A protein surface that mixes nonpolar side chains with charged and hydrogen-bonding ones sets a binder a double task. It must fit closely enough to displace water, and it must compensate the polar groups that lose that water. The largely helical site considered here, on the HTH-type transcriptional repressor of iron proteins A from Gammaproteobacteria, poses this problem to a minibinder of 66 residues.

The target sequence: MPGADRPTADFPVQQTYLPTSQDKFLGPVLQALERCPADNTSLAVWASKVYTTERTLSRRCQQELGMSFSEWRQRLRFLHALSLLEQGKTVQDVALDVGYSSLPRLL

The starting binder: QDEETEARFIRWLSKTRIALRAVRRDGLNVDEARRLVRSLFKGDEGDRQAQIAAEDAIEFLARIIQ

Computed backbone of the complex, before any changes:
Amino acid sequence: MPGADRPTADFPVQQTYLPTSQDKFLGPVLQALERCPADNTSLAVWASKVYTTERTLSRRCQQELGMSFSEWRQRLRFLHALSLLEQGKTVQDVALDVGYSSLPRLL
Amino acid sequence: QDEETEARFIRWLSKTRIALRAVRRDGLNVDEARRLVRSLFKGDEGDRQAQIAAEDAIEFLARIIQ
Repeated sequence: MPGADRPTADFPVQQTYLPTSQDKFLGPVLQALERCPADNTSLAVWASKVYTTERTLSRRCQQELGMSFSEWRQRLRFLHALSLLEQGKTVQDVALDVGYSSLPRLL
Repeated sequence: QDEETEARFIRWLSKTRIALRAVRRDGLNVDEARRLVRSLFKGDEGDRQAQIAAEDAIEFLARIIQ
């Protein structure tokens, strides 16, 4: 917490906002996304990688996380984006770093 | 779909950056920070999950700085 920047991944709010899972199918997917939040791999492709079906993996997301895969990935990206914003990066740079390609439209 | 998701995320980033700067620059307490975030996200139901995340992160930051 001192004057040096720190990752927001250690924010206490993360424990209530971004749930985790030890599920044998879902766990490895979540761990891979935590290492690479910008990964845009679809749920169907993830299901193949962990030797199950998209339907099964989607059900596990609801059971274990209480939300869809897309919602979980978006929350993960929000947490990483908070850390990058605290480092002083621009909105444009943050969006690119977490996996979005569009430039922001300022209002 | 992907365009709407990106647009929602970009709006979240812009609003959150405004709140972060206000907390750091103006020394907002937790209540002030919470009110600012709620005001920035008012009227956009599609941003509710992002609003919750922004409120929690900003309140945490405000508590530590204060």

All structures and outcomes here come from computed models of the complex, and none is measured. Each round makes substitutions in the current lead, the highest-ranked design so far. At first this is the starting binder, which the models cannot place reliably on the target.

Round 1 makes E6S, I10N and R17I in the binder's first helix, where the original residues have no established partners. The variant ranks lower than the start. Its position is also uncertain, so contacts cannot explain the difference.

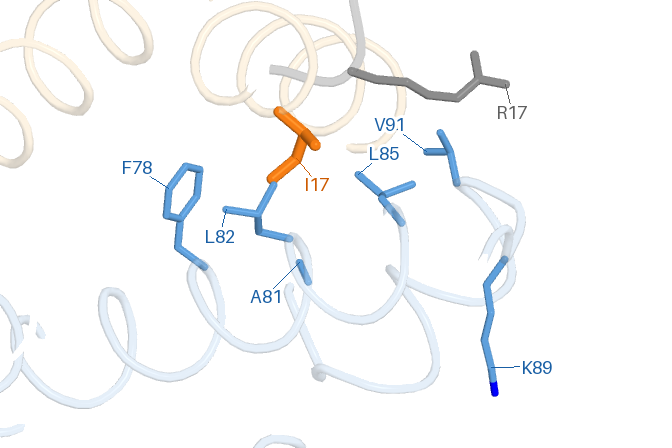
The binder's R17I substitution is shown with the old side chain in gray, the new one in orange, and target residues including F78, L82, L85 and V91 in blue. The close-ups each come from a single predicted structure, whose polar contacts are dashed; the description keeps to bonds found in a majority of the models.

Round 2 combines L13R in the first helix with F60V in the third, replacing two large nonpolar residues whose contacts are unknown. The pair is expected to hurt. No dependable binding mode emerges, and although lost nonpolar surface is a possible cause, neither substitution is tested alone.

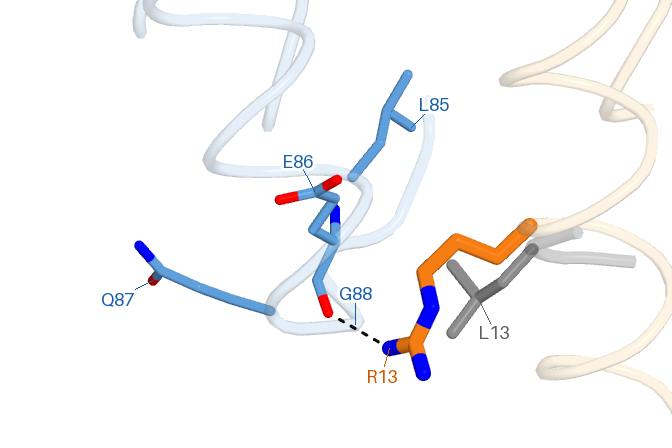
L13R appears near target L85, E86, Q87 and G88, with the old binder laid onto the new pose.

Round 3 introduces W12P and K15Y in the first helix and I64V in the third, again at positions without assigned contacts. This variant is expected to be a weaker binder. It too lacks a settled placement. Proline has no backbone amide hydrogen and may disturb the helix, but its effect cannot be separated from the others.

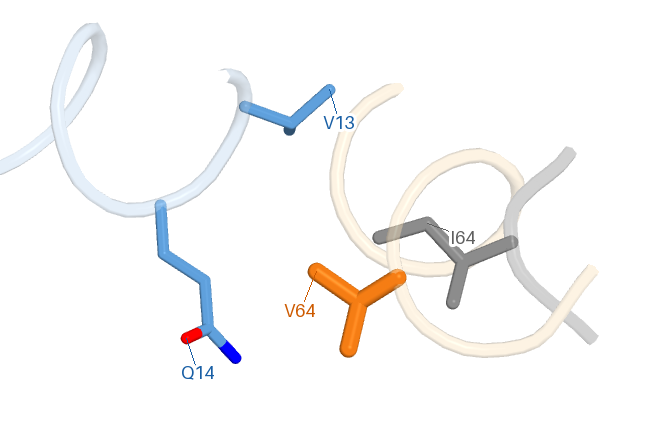
I64V is drawn beside target V13 and Q14, with the old binder superimposed on the new pose.

Round 4 tries L13Q and R17F, one turn apart on the first helix of the still unplaced binder. The combination is computed to be unfavorable. The models offer no reliable interface to interpret, and the starting binder remains the current lead.

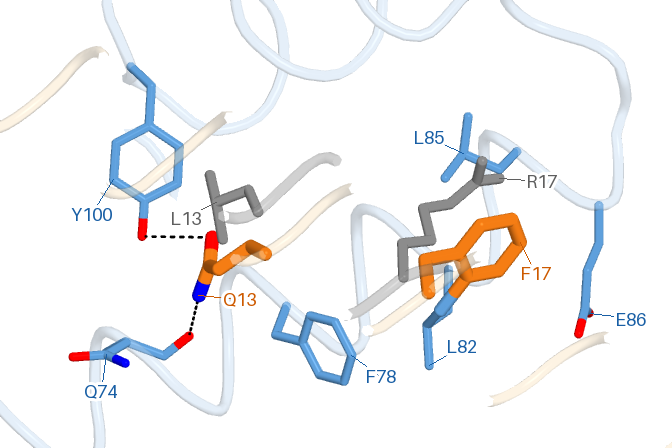
L13Q and R17F are shown with target F78, L82, L85 and Y100, the old binder being overlaid on the new pose.

Round 5 makes E3S and F9D, removing one acidic group from the first helix and adding another farther along. Neither original residue has a defined contact. The modelled interaction gets much stronger, and the variant becomes the current lead.

The binder now has a definite position, with its first and third helices against the target. Its D9 hydrogen bonds to target Q74 and Y100 and lies against F78 and Y100, while its S3 only grazes target S102. A carboxylate readily accepts hydrogen bonds from an amide and a phenol, which may help fix the orientation, although the gain belongs to the two substitutions together.

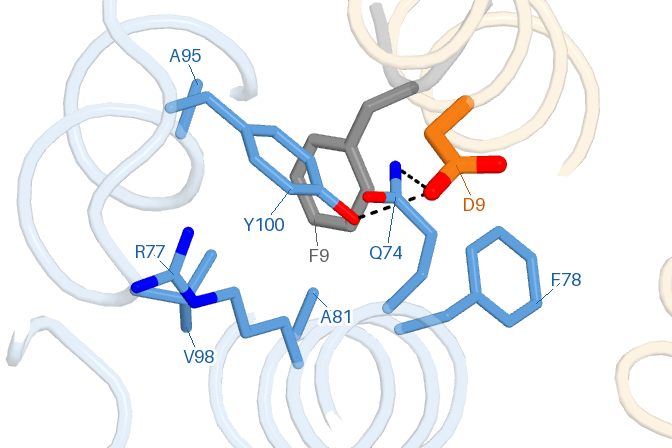
F9D is shown among target Q74, R77, F78, A81, V98 and Y100.

Round 6 makes the single substitution I64Y near the end of the third helix, where the isoleucine rests against target E86. The variant ranks far lower, and its placement becomes uncertain. A likely reading is that this position cannot accommodate the long phenolic side chain in the existing arrangement.

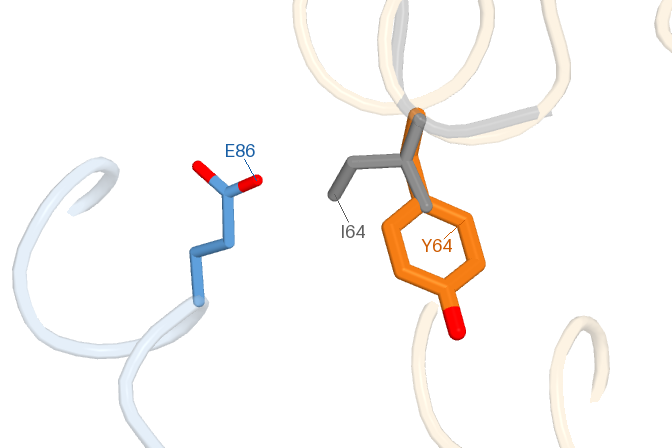
I64Y is shown beside target E86, with the variant laid onto the earlier design's pose.

Round 7 brings together D9I, D56E and F60H. In the current lead, binder D9 hydrogen bonds to target Q74 and Y100. Binder D56 forms a salt bridge with target R75 and touches F78 and L79, and binder F60 covers target L82 and E86. The set is computed to be strongly unfavorable, and no clear binding mode survives. Lost hydrogen bonds, a displaced carboxylate or a smaller, more polar ring could each be responsible.

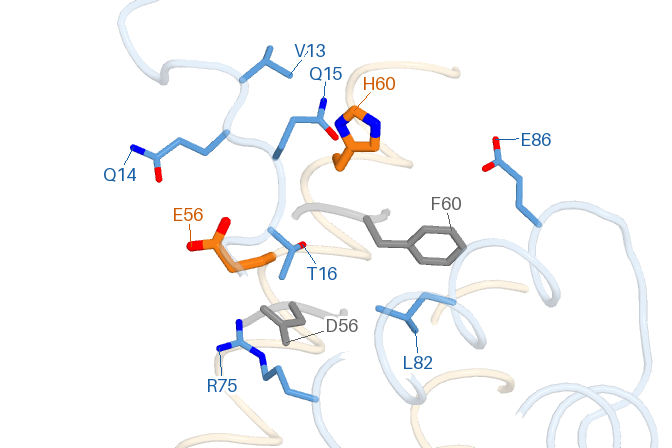
D56E and F60H appear with target residues including R75, L82 and E86, the variant being placed on the earlier design's pose.

Round 8 pairs N29T with A53S. Binder N29 lies in a loop with no lasting target contact, while A53, in the third helix, meets target F78. The variant is expected to be a much weaker binder, and the models no longer locate it with confidence. Burying a hydroxyl against an aromatic ring may be costly, though an effect on the loop is also possible.

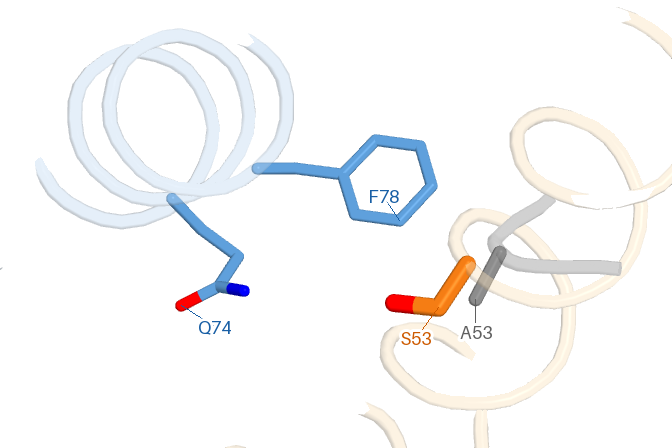
A53S is shown next to target Q74 and F78.

Round 9 makes A7R, K15R and R17S in the first helix. Only the last of these positions consistently touches the target, at L85 and V91. The modelled interaction gets much weaker, and the orientation is lost. Serine lacks the hydrocarbon stem that arginine can lay against nonpolar groups, but this round cannot show that the shortening is the cause.

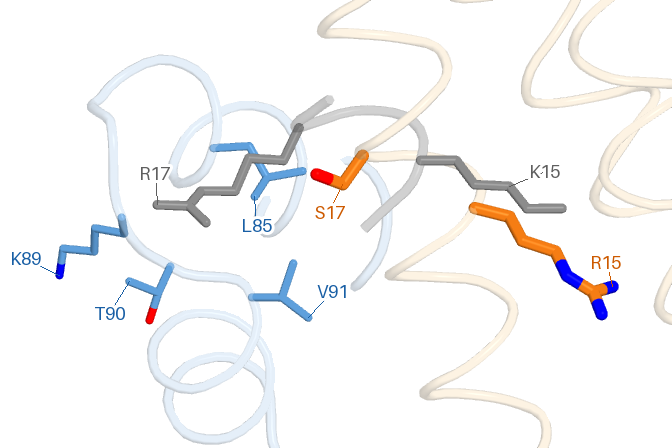
R17S and K15R are drawn with target L85, K89, T90 and V91.

Round 10 introduces Q1P, I52T and E59A. Binder Q1 has no steady partner, and I52 and E59 only brush target R75 and Q14, respectively. These substitutions are expected to hurt greatly, and the variant has no trustworthy placement. Such light contacts do not explain so large a loss.

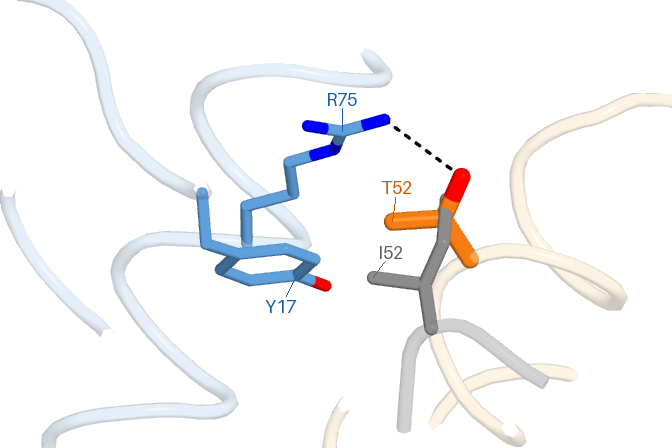
I52T is shown near target Y17 and R75.

Round 11 combines D9F, R17H and I52T. The outgoing aspartate hydrogen bonds to target Q74 and Y100, the arginine lies along L85 and V91, and the isoleucine just reaches R75. The variant ranks far lower. Its interface is unresolved, so the loss cannot be assigned to one substitution, and the round 5 design remains the current lead.

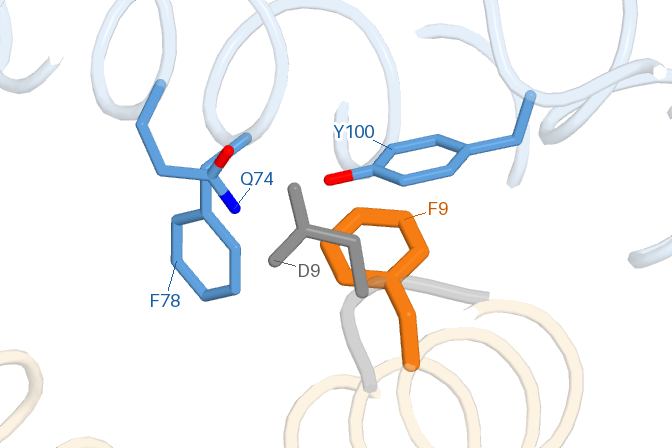
D9F is shown with target Q74, F78 and Y100.

Round 12 combines D9F, R17A and A53F. It replaces the same aspartate and arginine, along with the alanine that meets target F78. The variant ranks higher, and all three substitutions pass into the current lead.

The binder shifts on the target. Its F9 now lies against target Q74, R77, F78, V98 and Y100, and its F53 against Q74, R75 and F78. Binder A17 still touches target L85, and binder L13 gains contacts with L85, V91 and V94. Some contacts are given up, including a hydrogen bond from binder E6 to target S101. Broader nonpolar burial around target F78 plausibly outweighs the lost hydrogen bonds. Yet F9 is also present in the start and in round 11, so its value appears to depend on the rest of the binder.

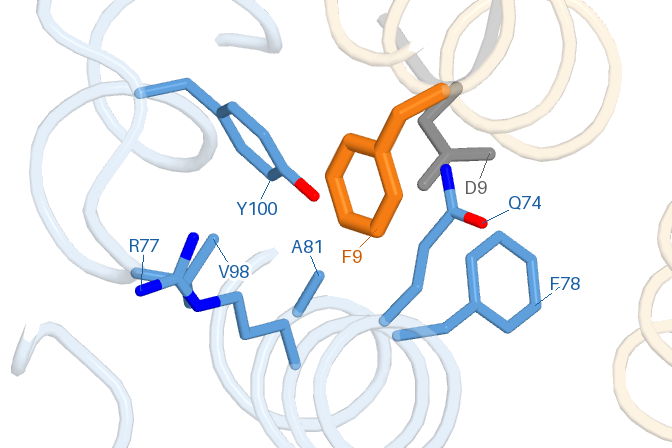
D9F is shown among target Q74, R77, F78, A81, V98 and Y100.

Round 13 makes Q1Y, F9M and F60I. Binder Q1 skims target G99 and Y100, F9 occupies the patch around F78, V98 and Y100, and F60 rests on L82 and E86. The variant is expected to be a much weaker binder.

In its shifted pose, binder Y1 and M9 each touch only target Y100, and I60 meets target Y17, F78 and L82. Binder R24 gains a salt bridge to target E86, but binder L13 and L20 lose target A81 and L85, respectively. Flexible methionine may fill the patch less well than a ring, though the other substitutions could contribute.

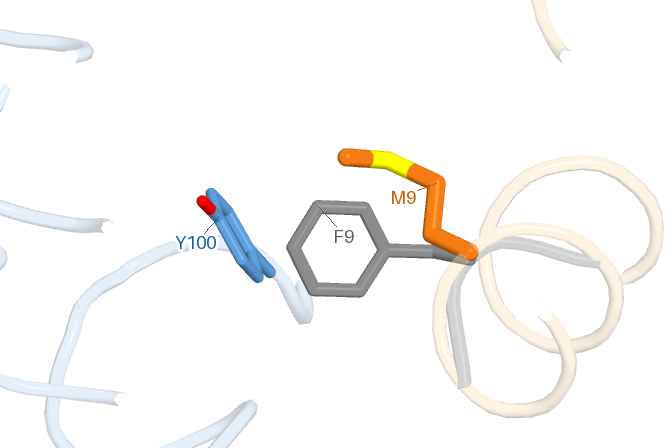
F9M appears beside target Y100, with the old binder laid onto the new pose.

Round 14 tests F9D alone, replacing the ring that contacts target Q74, R77, F78, V98 and Y100. The substitution is computed to be strongly unfavorable. D9 recovers its hydrogen bonds to target Q74 and Y100, but the binder moves, and its L13, I52 and F53 lose contact with target V91, R75 and Q74, respectively. The substitution that accompanies the gain in round 5 thus carries a cost here. With A17 and F53 in the binder, the ring apparently supports a better-packed arrangement than the carboxylate does.

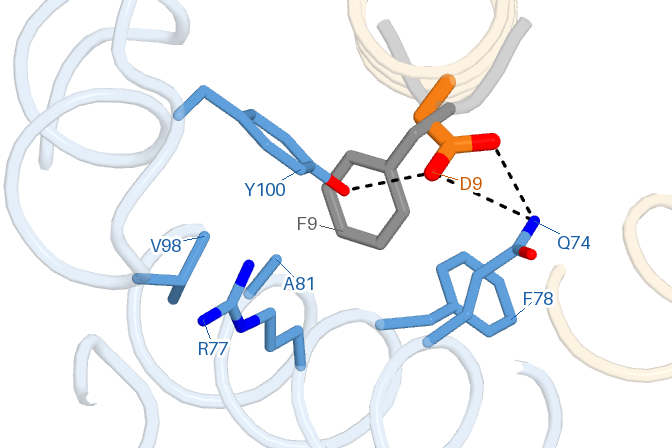
F9D is drawn with target Q74, R77, F78, A81, V98 and Y100.

Round 15 couples F9D with R63Q. Binder F9 sits in the same patch, and R63, on the third helix, makes glancing contact with target F11, P12, V13 and Q15. The modelled interaction gets much weaker, and no reliable orientation remains. Round 14 suggests that losing the ring is enough to explain a large drop, leaving the part played by R63Q unclear.

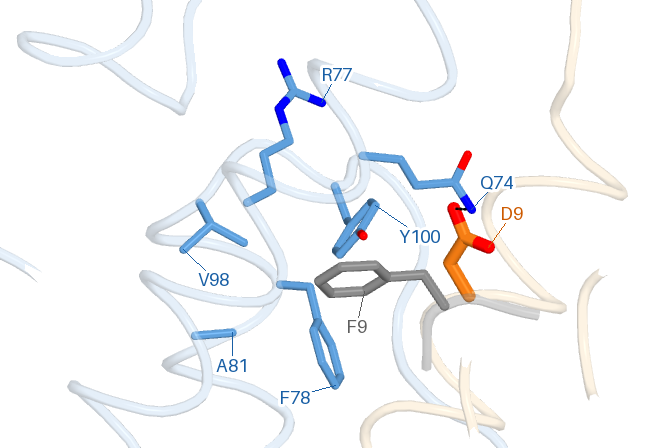
F9D is shown against the target surface formed by Q74, R77, F78, A81, V98 and Y100.

Round 16 reverses a charge on the third helix with E59R, where the glutamate lies against target Q15 and T16. The substitution is expected to help and is carried forward. R59 sits close to target R75, a pairing of like charges that does not explain the gain. Elsewhere, binder Q49 gains a hydrogen bond to the backbone of target E71, and binder T5 and T16 meet target Q74 and L82, respectively. Binder F9 loses target Q74, and binder D56 loses target T16. The benefit may come indirectly from these adjustments.

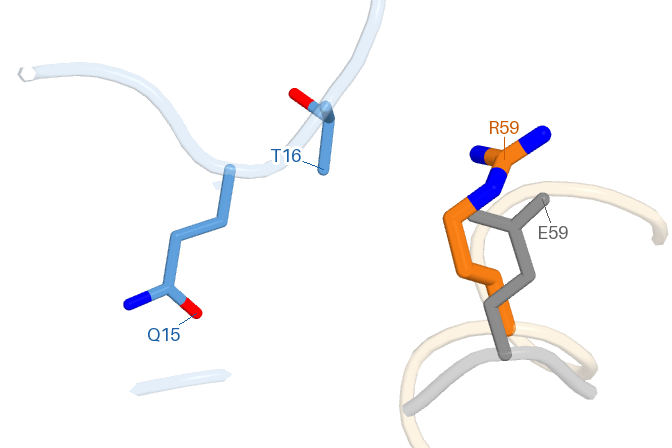
E59R is shown near target Q15 and T16.

The round 16 design is the best overall and ranks far higher than the start, with a confidently predicted interface. It carries E3S, R17A, A53F and E59R, while position 9 has returned to its original phenylalanine.

Its sequence: QDSETEARFIRWLSKTAIALRAVRRDGLNVDEARRLVRSLFKGDEGDRQAQIFAEDAIRFLARIIQ

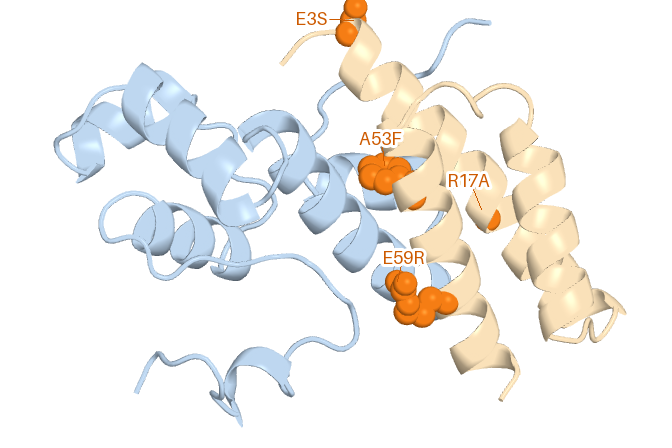
The whole final complex is shown with the target in pale blue, the binder in pale orange, and the side chains that differ from the start as orange spheres.

The predictions favor a binder that lays two helices over the target's nonpolar surface around F78, L82 and L85. On the first helix, they favor phenylalanine at position 9 against target R77, F78, V98 and Y100, and leucine at 13 reaching F78, A81, L85, V91 and V94. Binder A17 and L20 add to the cover of target L85. On the third helix, the favored design places aromatic rings at 53, beside target F78, and at 60, over L82 and E86, with isoleucine at 64. Polar contacts border this core: binder D56 pairs with target R75, and binder Q1, E6, R24 and Q49 form hydrogen bonds.

Single substitutions support the preferences for phenylalanine over aspartate at 9, arginine over glutamate at 59, and isoleucine over tyrosine at 64. The rest depend on grouped substitutions or on modelled contacts alone. The predictions argue against tyrosine at 64, against trading the ring at 9 for hydrogen bonds once A17 and F53 are present, and, more tentatively, against a polar residue at 53 or changes to D56 and F60.